# Mutations in a minibinder against a Xanthomonas DUF3088 protein

The target is a DUF3088 domain-containing protein from Xanthomonas.

Target sequence: MAFTPLSPIACCCATWRLVLVVRAEPLARPHLPPGERSVSNPPVRDTLFLADTAFAVEGAGPFYCGDCIAIEGLLSIAPAIAQGLEIRRLAFPRPRQVLVDLLGEQQQSLPVLVLAGTDVEVAGSKPAGHYRVIDDEAAIRAYLSHRFAVARQR

Starting binder sequence: SVIDNLYEIEEEMMAAARSSESLPESRDLYDGAYEFEGIVRRNLMWAREYYRMDGSEKNRRMVERLEKLLEKVKELIRFVKEVMAKQ

Folding the sequences together gives this model.
Amino acid sequence: MAFTPLSPIACCCATWRLVLVVRAEPLARPHLPPGERSVSNPPVRDTLFLADTAFAVEGAGPFYCGDCIAIEGLLSIAPAIAQGLEIRRLAFPRPRQVLVDLLGEQQQSLPVLVLAGTDVEVAGSKPAGHYRVIDDEAAIRAYLSHRFAVARQR
Amino acid sequence: SVIDNLYEIEEEMMAAARSSESLPESRDLYDGAYEFEGIVRRNLMWAREYYRMDGSEKNRRMVERLEKLLEKVKELIRFVKEVMAKQ
């Protein structure tokens, strides 16, 4: 039987993501010059943007976002997904300045998954600003099911 | 240095990929490498900002080293996917 090499941490609980937490210290962030527009920190991890779970529109409500609730359902049955993502819930009204700063004015829809990683094409992804995104609710859920090896839609 | 440390991590991940013989191991490495690319991208974006503010040779080299590292990480990820596919 071949001996299987252990990871560099040599511990049954160790993961490469834990190695990164401990060892991958970033460069110091540059300070913004006076008068420069606010810019969100670029994502290090895949980032899922959702609407707030309940919101008002011009005094009416409460409402929920139908597409976002489908993804909230997946997060509920597979909570491990939240451990591997950055999840941000945004106020419903536009402009959604976090998205504008990150992706551009043309990409403010919710839900949207911003891929932090590689330029390798992921099914259902498209370019937005300096990133690739998935902004179709079903495609987001398919990606999450595959990425995290959790239940997929039948 | 920060950049030297990031290069060391890439080398260790590549070595782990070459020696991986199990899907749980290679899946863990894939998840790590994917997040690592994001870390390298963030550092590169900050390095480019430093260079834009101060075009010194030091800052130019910092950007160059991170650009090369990002390409190595992309290659690492592609390789890990191939390793996983065989398992």

All structures and binding outcomes described here are computed predictions, not measurements.

## 1. G32F and N43M

The G32F/N43M mutant is expected to be a much weaker binder than the starting design, which remains the parent sequence. In the parent, G32 on binder helix 2 grazes target W16, R17 and L20, while binder N43 rests against target P26 and L27 and hydrogen-bonds to the L27 backbone. The mutant has no reliably modelled complex. Phenylalanine may crowd the space that glycine leaves, and a methionine side chain cannot replace the hydrogen bond, but the two effects cannot be separated.

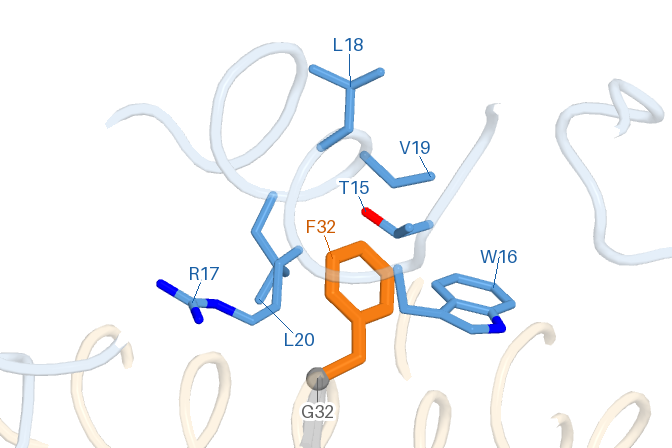
G32F is laid onto the parent's pose, with the old side chain gray, the new one orange and target residues, including W16, R17 and L20, blue. These views use one predicted model apiece and draw its polar contacts as dashes; the text counts only contacts that most of the models share.

## 2. L29F

With L29F alone, the prediction is a weaker binder, and the mutation is dropped. Binder L29, early in helix 2, lies against target W16. The mutant's placement is uncertain, though a larger, rigid ring plausibly fits beside this tryptophan less well than leucine does.

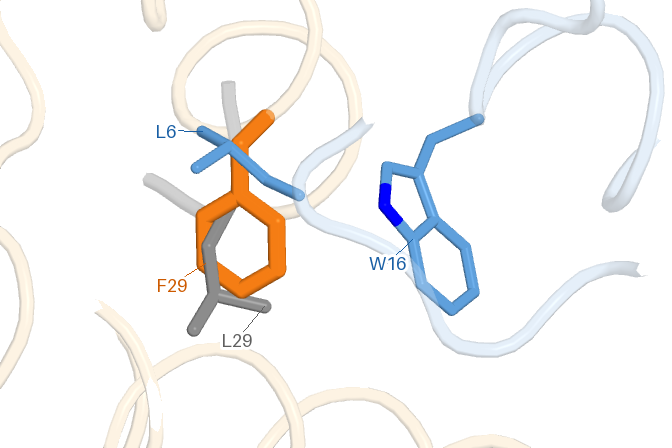
L29F is shown with target L6 and W16.

## 3. I9V

I9V leaves expected binding about the same, so the parent sequence is kept. On binder helix 1, I9 touches target R23 and A24, whereas the shorter valine reaches only R23. Binder N5 loses its hydrogen bond to the target R23 backbone, and binder E35 gains contact with target R17 and V44. These small changes may offset each other.

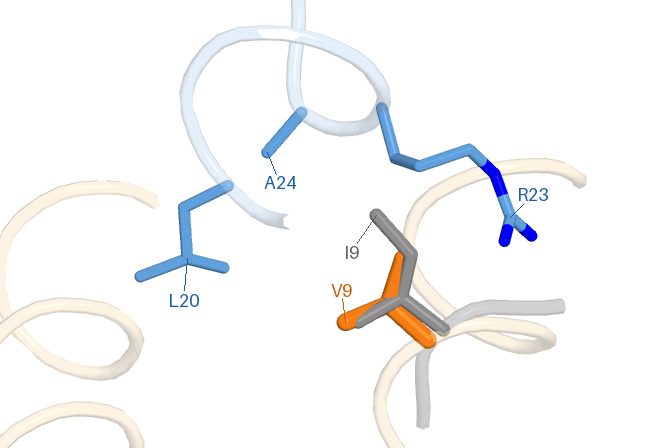
I9V is shown with target L20, R23 and A24.

## 4. N5W and L29F

Combining N5W with L29F is expected to give a much weaker binder, and neither is retained. Tryptophan replaces the small helix 1 amide that hydrogen-bonds to the target R23 backbone, and the leucine against target W16 is again replaced. The drop exceeds that of L29F alone, suggesting that N5W adds a penalty, although no dependable structure shows how.

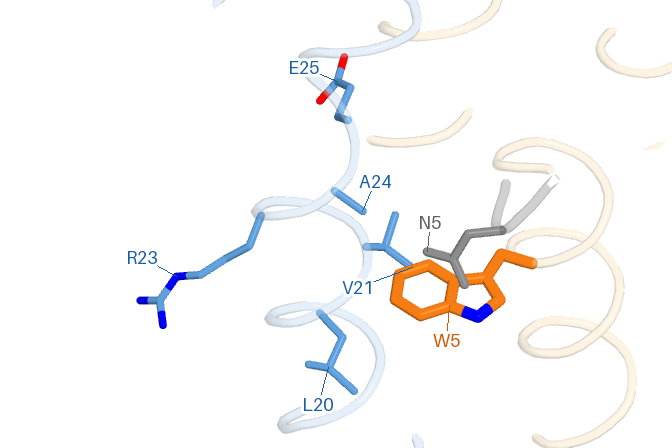
N5W appears beside target L20, R23 and A24.

## 5. N43K

The N43K mutant is expected to bind about as well as the parent sequence and is not adopted. Lysine only brushes target E25, P26 and L27, giving up asparagine's packing and backbone hydrogen bond. Binder V2 and M62 also lose target L27, and binder Y50 loses its bond to the target A28 backbone, while binder W46 gains a hydrogen bond to target N41. The bond from position 43 therefore appears dispensable, at least when other contacts adjust.

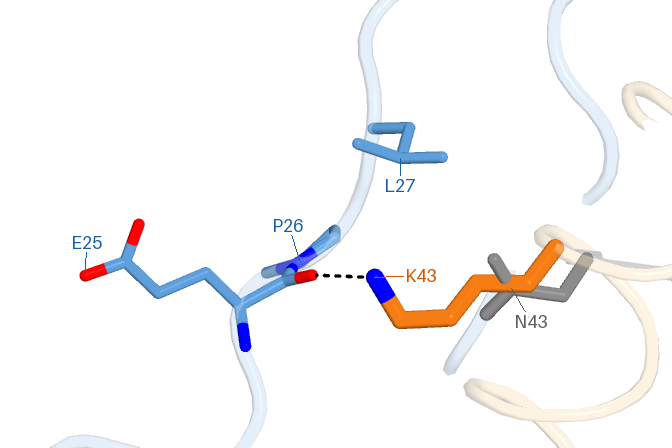
N43K is shown with target E25, P26 and L27.

## 6. R41I

A weaker binder is predicted for R41I, so arginine stays. Binder R41, on helix 2, makes only glancing contact with target A116, G117 and T118, and the mutant cannot be placed with confidence. These contacts do not explain the loss, though a long, positive side chain may suit a loop carrying target D119 better than a branched hydrophobic one.

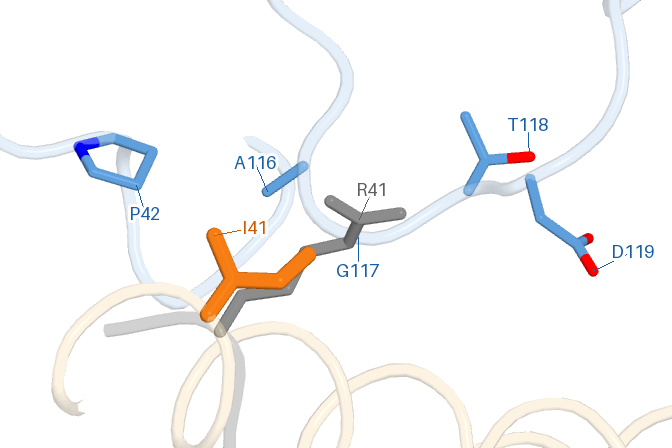
R41I appears with target P42 and A116 through D119.

## 7. D28N

D28N makes no appreciable difference to predicted binding, and the parent sequence stands. At this helix 2 position, both aspartate and asparagine contact target T15 and hydrogen-bond to the target W16 backbone. Shape and hydrogen bonding seem to matter more here than negative charge.

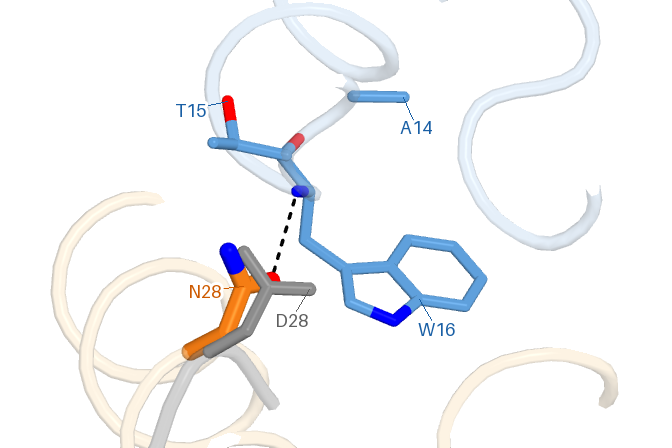
D28N is shown with target A14, T15 and W16.

## 8. N43I and Y50M

Together, N43I and Y50M are expected to make a weaker binder, and both are discarded. In the parent, binder N43 bonds to the target L27 backbone, while binder Y50 bonds to the target A28 backbone and leans on A28 and P30. Replacing both with nonpolar side chains may leave this loop's backbone without polar partners. The mutant's binding mode is unresolved, however, and neither mutation is tested alone.

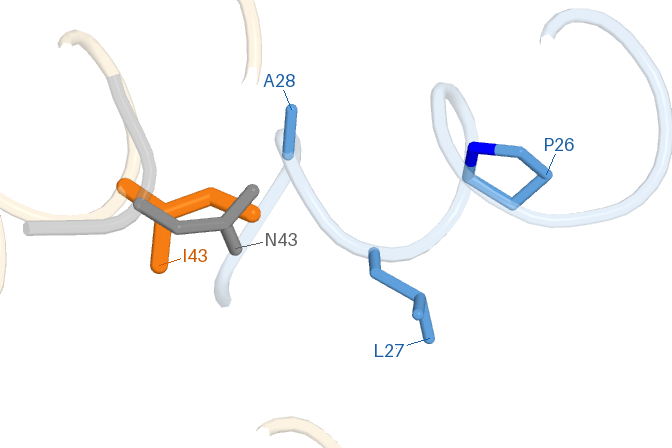
N43I appears beside target P26, L27 and A28.

## 9. N5R and G32E

The mutant carrying N5R and G32E is expected to be a weaker binder, leaving the parent sequence unchanged. Arginine may disturb the bond from binder position 5 to the target R23 backbone. Glutamate could in principle pair with target R17, but it adds bulk and charge near the hydrophobic target residues W16 and L20. No trustworthy complex is available to distinguish these explanations.

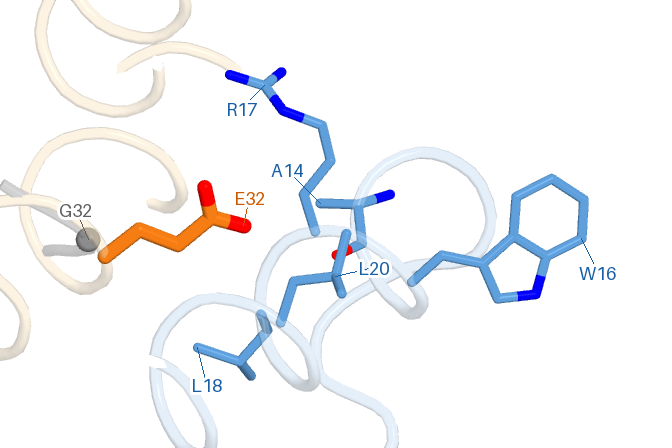
G32E is shown with target W16, R17 and L20.

## 10. G38Y and Y50Q

G38Y with Y50Q is expected to yield a stronger binder, and this mutant becomes the parent sequence. In the middle of helix 2, binder G38 scarcely reaches target V44, whereas tyrosine lies against target V44 and R45. Binder Q50 gives up the bond to the target A28 backbone and only skims target P30.

Elsewhere, binder R41 and M45 gain contact with target V44. On the other hand, binder M13 and A16 lose target L20 and W16, respectively, binder Y34 loses its bond to target D46, and binder E71 approaches the like-charged target D119. Added packing around V44 may outweigh these costs, but neither mutation can be credited separately.

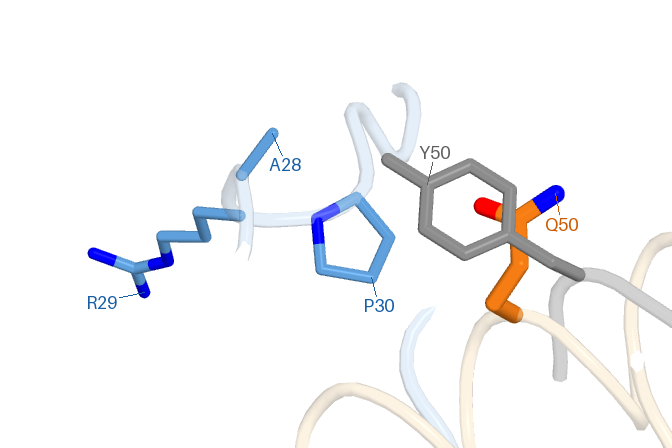
Y50Q appears with target A28, R29 and P30.

## 11. Y34E and F36L

For Y34E with F36L, the expectation is a much weaker binder, so neither is carried forward. In the parent, binder Y34 rests on target R147 and binder F36 on target L20. The mutant has no convincing pose. Although glutamate could complement R147, the result suggests that at least one of these helix 2 rings supplies important packing.

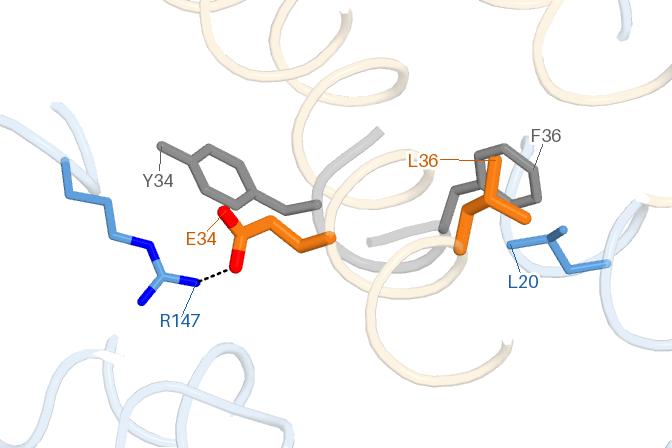
F36L and Y34E are shown with target L20 and R147.

## 12. D28L

D28L is expected to produce a weaker binder and is set aside. Leucine contacts target C12 but loses aspartate's contact with target T15 and its hydrogen bond to the target W16 backbone. Binder R41 also loses a bond to the target A116 backbone. Since asparagine is tolerated, position 28 appears to prefer a small hydrogen-bond acceptor.

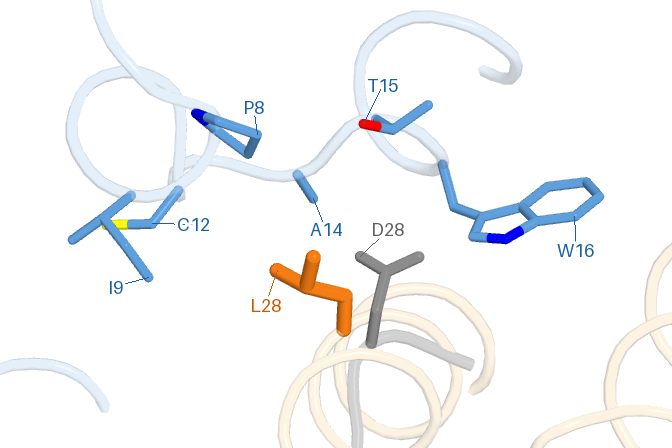
D28L appears with target C12, T15 and W16.

## 13. W46Y

A stronger binder is expected from W46Y, which enters the parent sequence. Late in helix 2, binder W46 contacts target P26, R29 and P30. Tyrosine keeps R29 and P30 and exchanges P26 for L27, so the smaller ring may fit this loop better. Target D119 also loses both its unfavorable proximity to binder E71 and a salt bridge with binder K74, with an unclear net effect.

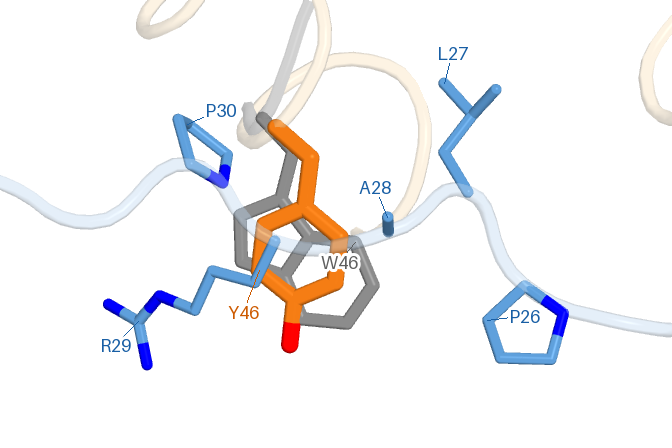
W46Y is shown with target P26 through P30.

## 14. Y38G and N43D

The Y38G/N43D mutant is expected to be a stronger binder and becomes the parent sequence. Restoring glycine removes the ring's packing against target V44 and R45, while binder D43 keeps asparagine's contact and backbone bond with target L27. Binder M13, A16 and Y34 recover the interactions lost in mutant 10. Binder R41 loses packing with target V44 and A116, and binder R27 loses a bond to the target F148 backbone.

Removing the ring may let the helices settle back, and aspartate may accept the backbone hydrogen bond more strongly. Neither effect is isolated, but Y38 is evidently not required for improved predicted binding.

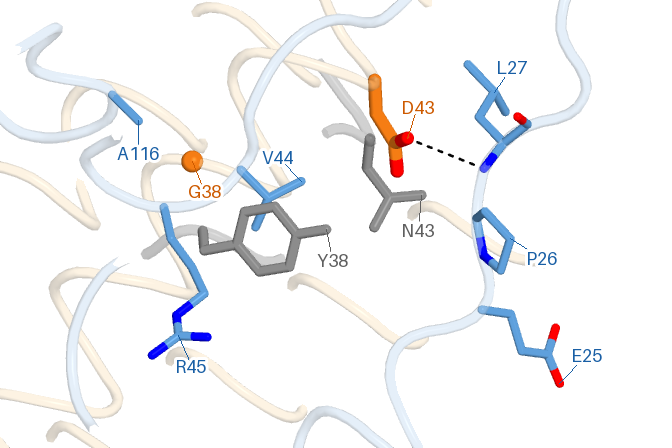
N43D and Y38G appear with target P26, L27, V44 and R45.

## 15. R52K

With R52K, the design is expected to be a stronger binder, and the mutation is kept. Near the end of helix 2, binder R52 hydrogen-bonds to target S38, whereas lysine only grazes target E36, so local contacts do not explain the gain. Farther away, binder E37 gains a hydrogen bond to target T118, and binder R41 contacts T118 and bonds to the target H130 backbone, while binder Y34 loses its bond to target Y143. A small shift in how the helix sits may be responsible.

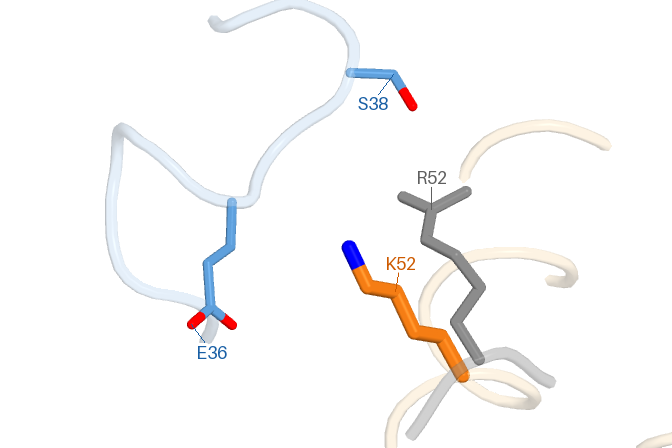
R52K is shown with target E36 and S38.

## Final design and target preferences

The best design is mutant 15, which carries N43D, W46Y, Y50Q and R52K. Its interface is confidently modelled, and it is expected to be a much stronger binder than the starting design.

Final binder sequence: SVIDNLYEIEEEMMAAARSSESLPESRDLYDGAYEFEGIVRRDLMYAREQYKMDGSEKNRRMVERLEKLLEKVKELIRFVKEVMAKQ

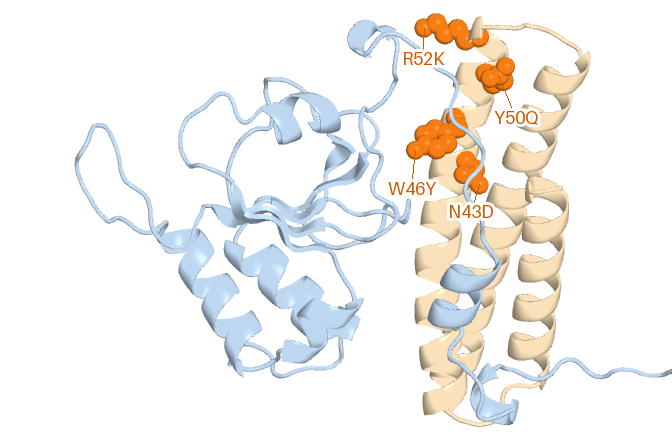
The final complex shows the target in pale blue and the binder in pale orange, with side chains that differ from the start as orange spheres.

The predictions favor hydrophobic cover for target W16, L20 and A24, supplied by binder I9, M13, L29, F36 and I39. Acidic residues border this patch, with binder E12 pairing with target R23 and binder E35 with target R17 and R45. Binder position 28 suits aspartate or asparagine, and position 41 suits arginine over isoleucine. Along the target loop from P26 to P30, the favored binder combination is D43, Y46 and Q50, with G38 and K52 on the same helix. Of the retained mutations, only W46Y and R52K show a predicted benefit in isolation.

The predictions disfavor phenylalanine at binder position 29 and leucine at 28. With less certainty, because the evidence comes from paired mutations, they also argue against enlarging N5 or G32, making both 43 and 50 nonpolar, and removing the rings of Y34 and F36 together.